# Reading the interface between a minibinder and an ESAT-6-like protein

The target is an ESAT-6-like protein from Streptomycetaceae. Its site is a long, mostly helical surface that mixes leucines, methionines and aromatic residues with polar and charged ones.

Target sequence: MTSRLKVELTALAELASGLKGSADTLDDLLTRLDTGMKRFENAWEGEARDRFRTVFAQWRQTSADLHRMLDEMHHVTHTAHGNYHAAETANLRIWGGR

The binder has 85 residues and lays two helices along this site.

Starting sequence: EEEEEEEEEEEEEEKEELLEELEEIMKLARELQELHKHLQKIFDKLGGDDDDYKSFFDKKQRRLEEDYREIMSELEKQLKKLKKQ

Modelled complex:
Amino acid sequence: MTSRLKVELTALAELASGLKGSADTLDDLLTRLDTGMKRFENAWEGEARDRFRTVFAQWRQTSADLHRMLDEMHHVTHTAHGNYHAAETANLRIWGGR
Amino acid sequence: EEEEEEEEEEEEEEKEELLEELEEIMKLARELQELHKHLQKIFDKLGGDDDDYKSFFDKKQRRLEEDYREIMSELEKQLKKLKKQ
């Protein structure tokens, strides 16, 4: 009983930490790509550049949407871990609790 | 003659800088796409059996893969152009 609860709390903490790390890495990669693209765009011209800008902007926006979802999931997971660790009275359902 | 040689050296330096920047961009894009794939596995665990949630993530993942392929295809074309001359 106690061992199983301890394992579940550990797994939740590891998931929350991983989500935070992934969100930070995603944000870092997006920022570095933006910087690189600005330099590359200045050296490159024509219709290929314009089309590329459009597709890259779409890709980047979808990736940013994913980052927001990651950040949201991290907050939910972190909150759930804290609730399990600190209190037993909250009727919080991680899987159905949207 | 000296001016021509200096101009050729400057053009070669600019080409090398652009090539390095393009290769770095391609490396970063590849790393980001690998992270997208990793995140899909995490989302599958968290989503459970919620069909709307899963459909939403699957749609985002498909878009990421489609755009990634198009981005890399164009970057590879530019890389080949720079290496050829």
């Amino acid at each position: 009983m106690t061992s199983r609860l301890k394992v579940e709390l550990t797994a939740l903490a590891e998931l929350a930490s991983g989500l935070k790390g992934s969100a930070d890495t995603l944000d870092d990669l997006l920022t570095r790509l933006d910087t690189g693209m600005k330099r590359f765009e200045n050296a490159w011209e024509g219709e290929a550049r314009d089309r590329f800008r459009t597709v890259f902007a779409q890709w980047r926006q979808t990736s940013a949407d994913l980052h927001r979802m990651l950040d949201e999931m991290h907050h939910v997971t972190h909150t759930a871990h804290g609730n399990y660790h600190a209190a037993e009275t909250a009727n919080l359902r991680i899987w159905g609790g949207r | 003659e000296e001016e021509e040689e200096e101009e050729e050296e400057e053009e070669e330096e600019e080409k090398e800088e652009l090539l390095e920047e393009l290769e770095e961009i391609m490396k970063l894009a590849r790393e980001l796409q690998e992270l997208h794939k990793h995140l899909q596995k995490i989302f599958d665990k968290l989503g459970g059996d919620d069909d709307d949630y899963k459909s939403f993530f699957d749609k985002k993942q498909r878009r990421l893969e489609e755009d990634y392929r198009e981005i890399m295809s164009e970057l590879e074309k530019q890389l080949k152009k720079l290496k050829k001359q």

All structures and outcomes here are computed predictions, and no experiment stands behind them. Each candidate makes a few swaps in the incumbent, the best design so far, and is compared with it. Swaps always refer to binder residues.

## 1. I25F and D67N

Is the candidate with I25F and D67N predicted to be the better binder? Yes, it is predicted better than the starting design, and both swaps carry forward.

On the binder's first helix, I25 rests against target G36, M37 and F40. Phenylalanine keeps these and also reaches target L33, F52 and F56. On the second helix, N67 meets target V55 and W59 just as aspartate does. Fuller coverage of a hydrophobic patch is a plausible cause, but removing a charge beside nonpolar residues may also help.

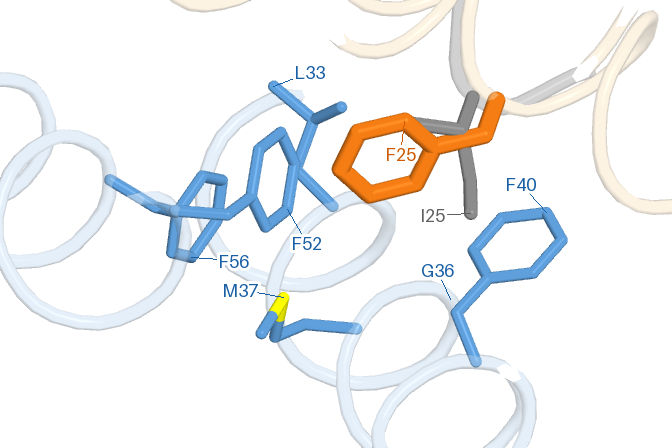
I25F is shown with the old side chain in gray, the new one in orange, and target L33, G36, M37, F40, F52 and F56 in blue. Here and below, any dashes link polar atoms that lie close in one sampled model; only those that persist from model to model count as bonds in the text.

## 2. F25H and F57M

Which way does predicted affinity move with F25H and F57M? Steeply downward, so the incumbent stays.

The candidate cannot be placed reliably on the target, leaving its contacts unknown. In the incumbent, binder F25 sits among target F40, F52 and F56, and binder F57 touches target M69. Histidine's polar nitrogens would probably lack partners among those rings, though the swap at 57 may share the blame.

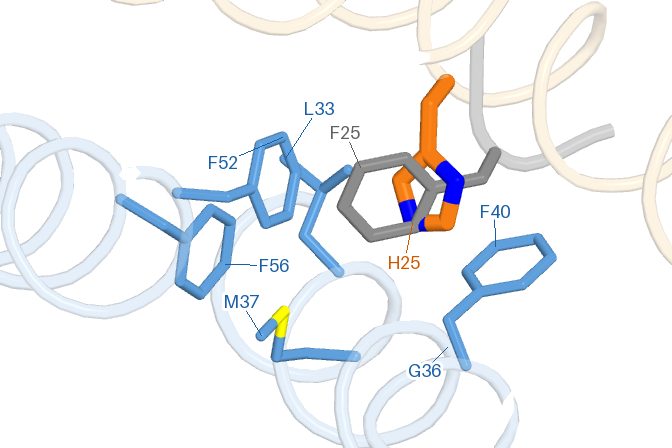
F25H is laid onto the incumbent's pose beside target L33, M37, F40, F52 and F56.

## 3. F43D, F56Y and L75Q

Are F43D, F56Y and L75Q likely to reinforce the interaction? No, they are predicted to undermine it severely, and none is kept.

No trustworthy complex emerges. In the incumbent, binder F43 lies against target L66, L70 and M73, binder F56 against target M69, and binder L75 against target F52. Every swap adds polarity to a nonpolar contact. Burying aspartate's charge looks costliest, but the effects cannot be separated.

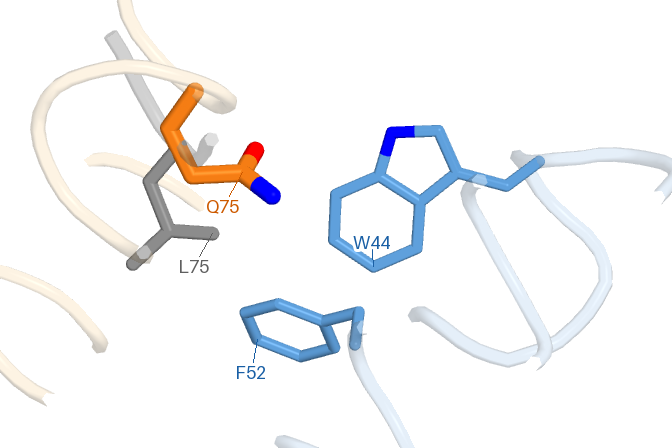
L75Q is overlaid on the incumbent's pose near target W44 and F52.

## 4. R63Q and L75M

Do R63Q and L75M give a better predicted binder? No, a comparable one, and the incumbent remains.

Binder position 63 only grazes target T62, whether arginine or glutamine. Methionine at 75 keeps leucine's contact with target F52 and extends to target F40. The pair seems to preserve the hydrophobic fit without gaining from the extra reach.

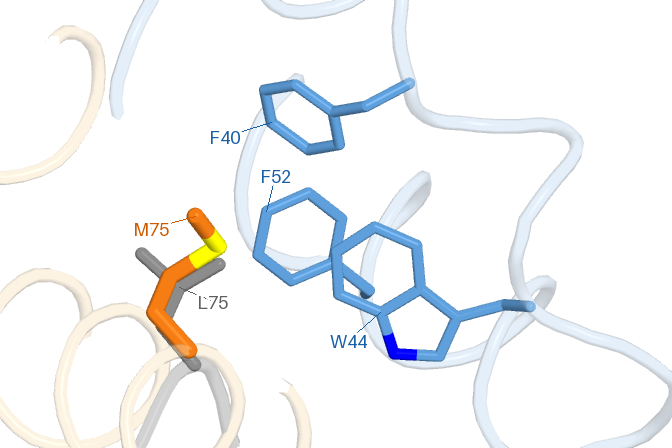
L75M appears with target F40, W44 and F52.

## 5. F25T and H36S

Where does expected affinity go with F25T and H36S? Far down, and the candidate is dropped.

Its placement is too uncertain to read contacts from. Threonine would put a short, hydroxyl-bearing side chain in the hydrophobic patch that binder F25 fills. Binder H36 leans on target W59 and hydrogen-bonds to target S63, and serine may be too short to do either. One or both losses could account for the fall.

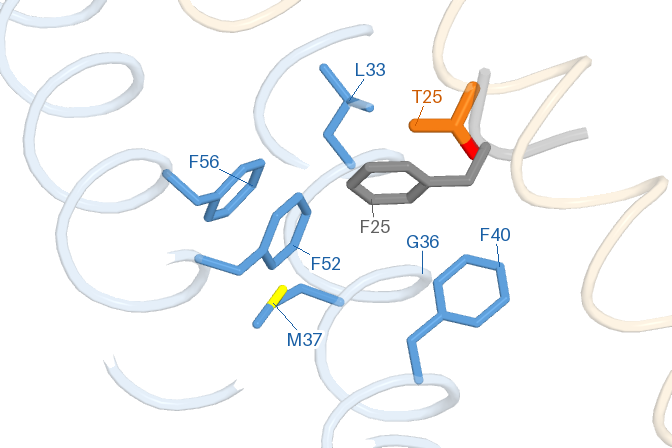
F25T is superimposed on the incumbent's pose among target L33, M37, F40, F52 and F56.

## 6. L32W and I71Y

Should L32W and I71Y be expected to strengthen the interaction? No, it is predicted to be much weaker, so the incumbent holds.

Binder L32 is surrounded by target L26, L29, L30, L33 and W59, and binder I71 by target F52, V55, F56 and W59. The candidate has no dependable bound arrangement. Both sites are already closely filled, so the larger rings may force the helices away from the target.

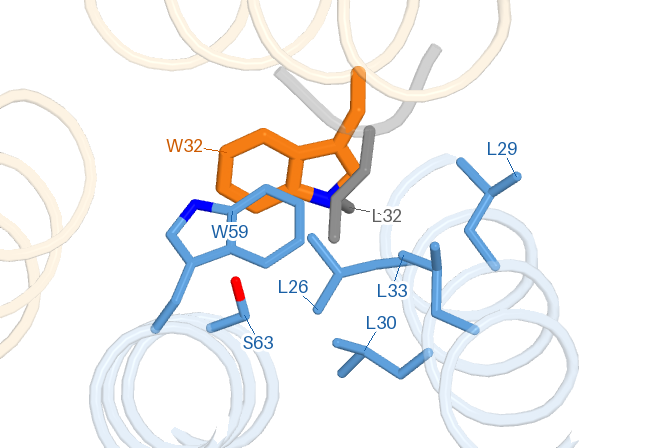
L32W is laid onto the incumbent's pose with target L26, L29, L30, L33 and W59.

## 7. L22I, L32A and L35V

Is the candidate with L22I, L32A and L35V predicted to bind better? Yes, and it becomes the incumbent with all three swaps.

Binder I22 keeps the contact with target F40. Alanine at 32 retains only target L29 and W59, while valine at 35 trades target T25 for S22 and keeps L26. Nearby, binder L28, A29 and H36 gain target L29, L33 and L26 respectively, although binder F25 loses target G36. Smaller side chains may let the first helix settle closer, but no single swap can be credited.

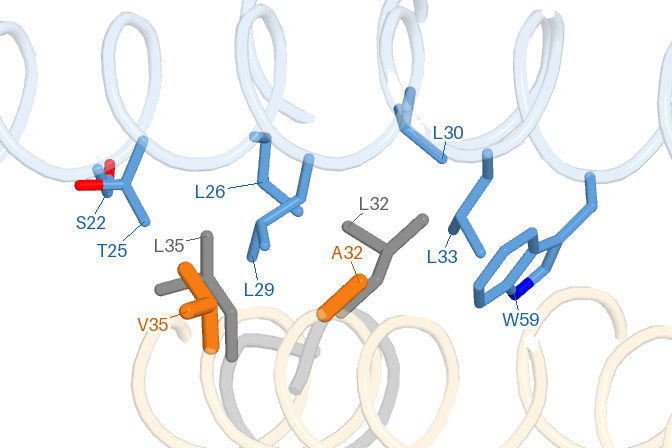
L32A and L35V are shown with target S22, T25, L26, L29, L33 and W59.

## 8. E74M and Q78L

In which direction do E74M and Q78L move modelled affinity? Upward, and both join the incumbent.

Binder E74 touches target F52, and methionine adds target R51. Binder Q78 touches target W44, and leucine adds target A43. Nonpolar side chains probably suit these aromatic neighbors better than polar groups, which must shed water to approach them.

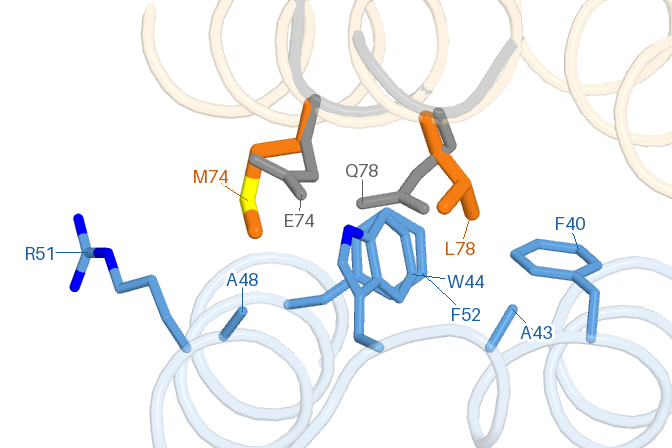
E74M and Q78L appear beside target A43, W44, R51 and F52.

## 9. I42N and L64W

Is the interaction likely to be reinforced by I42N and L64W? No, it is predicted to stay much as it is, and neither swap is kept.

Binder position 42 touches target L19 either way. Tryptophan at 64 reaches target L26, L30 and W59 and keeps S63, but gives up target T62 and a backbone hydrogen bond to W59. Binder A32 and Q33 also lose their contacts with target W59. The gains and losses may cancel.

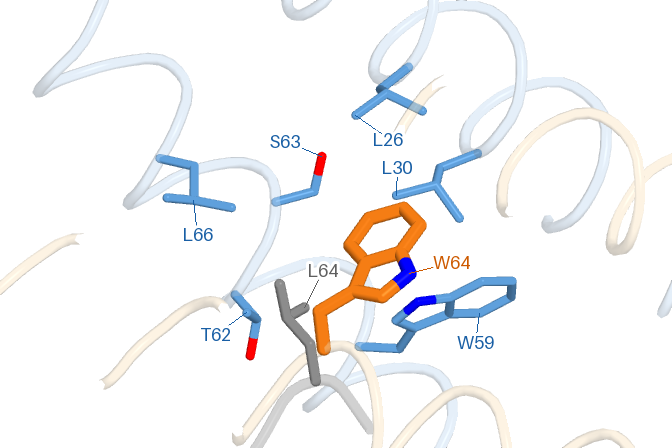
L64W is shown among target L26, L30, W59, T62 and S63.

## 10. F25L, E31D and Q33H

Do F25L, E31D and Q33H make the better predicted binder? No, the two designs are comparable, and the incumbent stays.

Leucine at 25 loses target F52 and F56 but covers target L33, G36, M37 and F40. Binder D31 still meets target L29, while H33 merely brushes target W59, to which glutamine makes a hydrogen bond. A salt bridge gained between binder E24 and target R32 may compensate. In this setting, position 25 apparently manages without a ring.

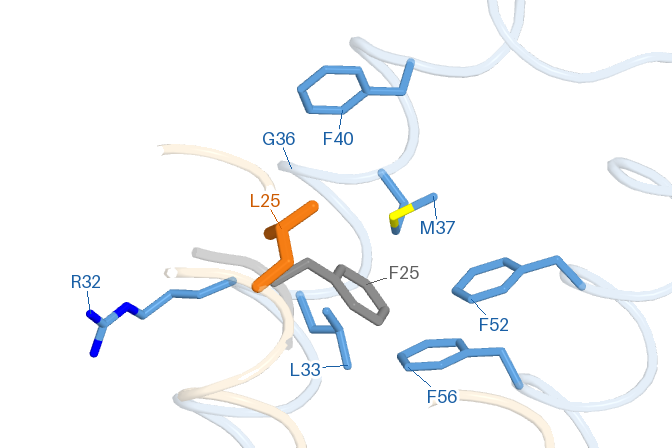
F25L appears with target L33, G36, M37, F40, F52 and F56.

## 11. V35T, G47E and L64K

Which way does computed affinity go with V35T, G47E and L64K? Sharply downward, and all three are discarded.

The binder shifts on the target. Position 35 leaves target S22 and L26 for L19. Loop residue G47 skims target M73, whereas glutamate finds no lasting partner. Lysine at 64 also finds none, giving up leucine's contacts with target W59, T62 and S63. A charge in this central position plausibly drives the shift, though the other swaps may contribute.

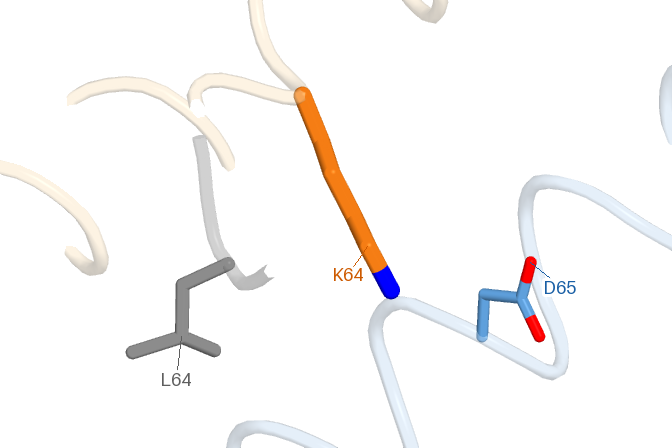
L64K is shown near target D65, with the old binder laid onto the new pose.

## 12. F25V and Y53F

Are F25V and Y53F expected to tighten the interaction? No, it is predicted to be about unchanged, and the incumbent remains.

Valine at 25 touches target L33, G36 and F40 but loses M37, F52 and F56, while binder E21 and L78 pick up target F40. Phenylalanine at 53 keeps tyrosine's contacts with target M69 and M73. Valine resembles threonine in shape, so the contrast with candidate 5 hints that nonpolar character matters more than size at 25, although the accompanying swaps and incumbents differ.

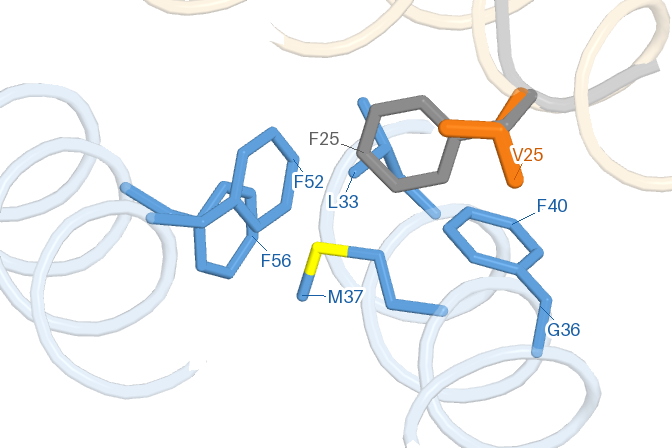
F25V is drawn with target L33, G36, M37, F40, F52 and F56.

## 13. F57Y and N67D

Is the candidate with F57Y and N67D predicted to outdo the incumbent? No, it comes out comparable and is set aside.

Tyrosine at 57 keeps target L66 and M69 but loses L70. Aspartate at 67 keeps target V55 and W59 but loses Q58. Restoring this charge has no evident cost here, which suggests, without proving it, that I25F matters more to the gain in candidate 1.

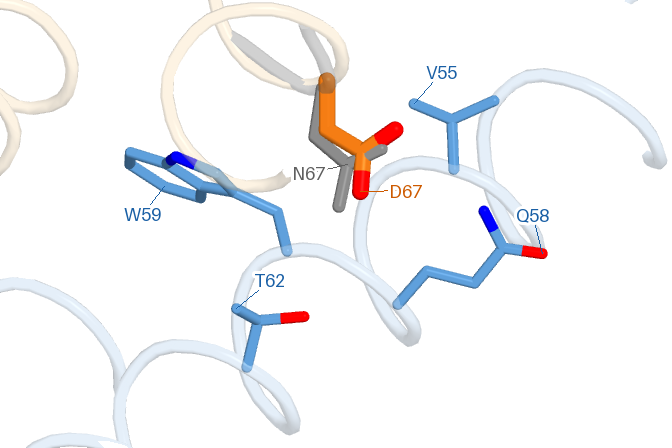
N67D appears beside target V55, Q58, W59 and T62.

## 14. I42L and Y53F

Where does predicted affinity move with I42L and Y53F? Essentially nowhere, so the incumbent holds.

Leucine at 42 meets target L19 as isoleucine does, and the ring at 53 stays against target M69 and M73. Both swaps conserve hydrophobic bulk. As in candidate 12, the hydroxyl of binder Y53 appears dispensable.

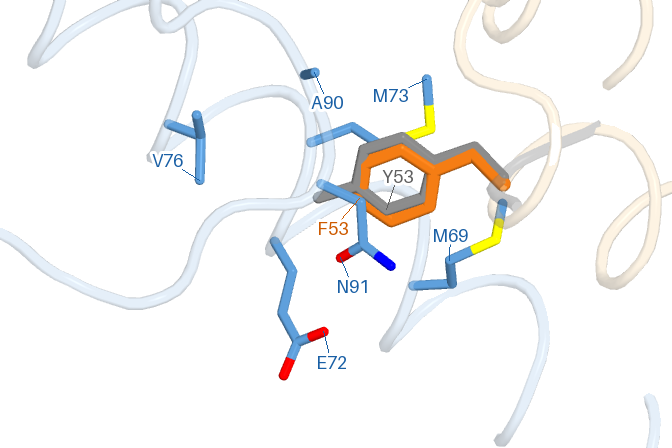
Y53F is shown with target M69, E72, M73 and V76.

## 15. L46K, F57M and R63K

Are L46K, F57M and R63K likely to reinforce binding? No, they are predicted to weaken it, and none carries forward.

Binder L46 contacts target L15, M73 and H74, of which lysine retains only L15. Neighboring binder K45 loses target L15 as well. Binder M57 keeps target L66, M69 and L70, and binder K63 keeps target T62. The contacts therefore point to a charge at the largely nonpolar site of 46, although losing the ring at 57 could also matter.

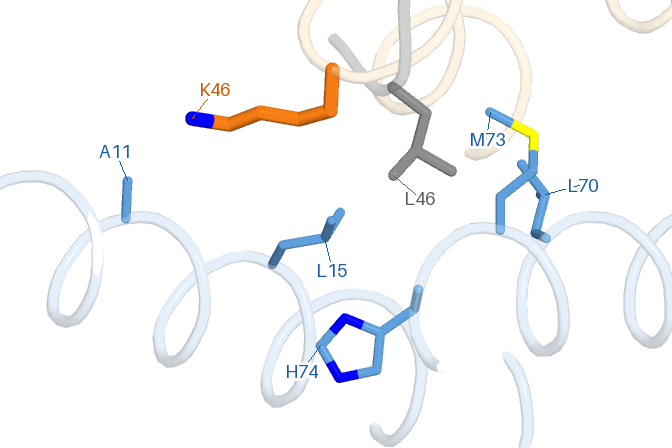
L46K appears with target L15, L70, M73 and H74.

## 16. Y53A and Y68N

Do Y53A and Y68N yield a better predicted binder? No, a worse one, and the incumbent stays.

Binder Y53 covers target M69 and M73, whereas alanine scarcely reaches M69. Binder Y68 rests on target W59, which asparagine only skims. Each swap removes a broad ring from the second helix, so lost hydrophobic coverage is a reasonable explanation at either position.

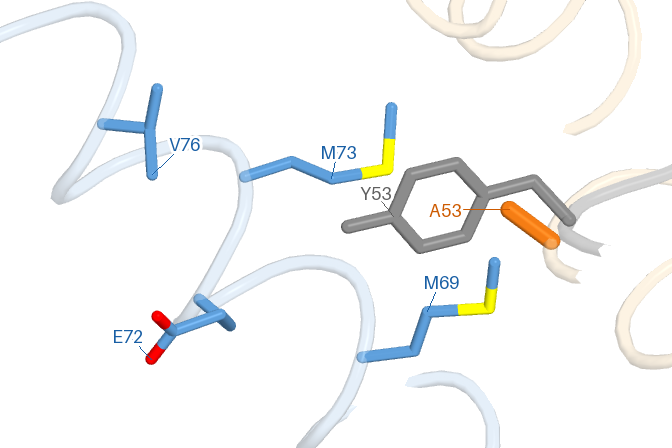
Y53A is drawn beside target M69, E72, M73 and V76.

## 17. E31Y and Y53I

In which direction does expected affinity move with E31Y and Y53I? Downward, and neither is kept.

Tyrosine at 31 keeps target L29 and adds T25, and isoleucine at 53 still meets target M69 and M73, so these contacts do not explain the drop. Elsewhere, binder F56, R63 and N67 lose target D65, T62 and Q58 respectively, while binder L64 gains contacts. A flat ring at 53 may seat the second helix better, which fits the phenylalanine and alanine candidates too, but E31Y cannot be ruled out.

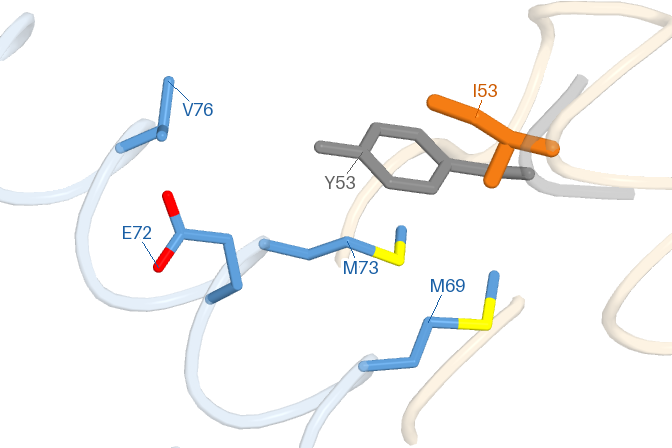
Y53I appears with target M69, E72, M73 and V76.

## What this target wants from a binder

The best design overall is candidate 8, which carries L22I, I25F, L32A, L35V, D67N, E74M and Q78L. It is predicted to bind far better than the starting design, and its interface is modelled with confidence.

Final sequence: EEEEEEEEEEEEEEKEELLEEIEEFMKLAREAQEVHKHLQKIFDKLGGDDDDYKSFFDKKQRRLEENYREIMSMLEKLLKKLKKQ

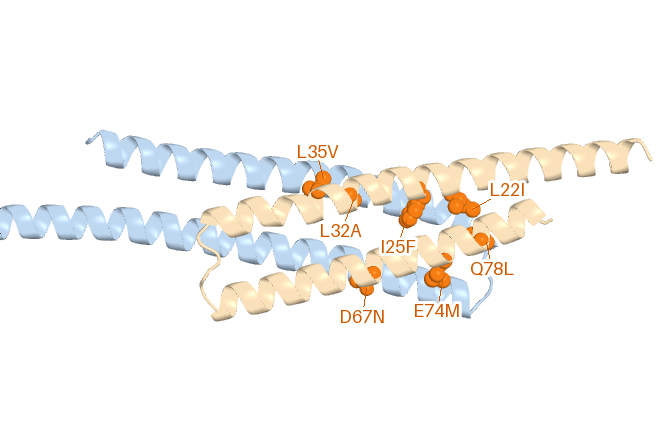
The whole final complex shows the target in pale blue, the binder in pale orange, and side chains that differ from the start as orange spheres.

Because swaps always come in groups, preferences at single positions are inferences. On the binder's first helix, the predictions favor a nonpolar residue at 25, facing target L33 and F40. Phenylalanine reaches furthest, though leucine and valine appear tolerated. They also favor small side chains at 32 and 35, keeping histidine at 36 for its hydrogen bond to target S63, and hydrophobic residues at 43 and 46 against target M73.

On the second helix, they favor an aromatic ring at 53 over target M69 and M73. Around target W59, they favor a hydrophobic residue at 64, tyrosine at 68 and isoleucine at 71. Nonpolar side chains at 74, 75 and 78 suit the patch around target W44 and F52, while binder positions 42, 63 and 67 seem more permissive.

The predictions argue against polar residues at 25, charges at 43, 46 or 64, bulky rings at 32 and 71 together, and stripping the rings from 53 and 68. Overall, they favor continuous hydrophobic contact along both helices, with side chains sized to let their neighbors reach the target too.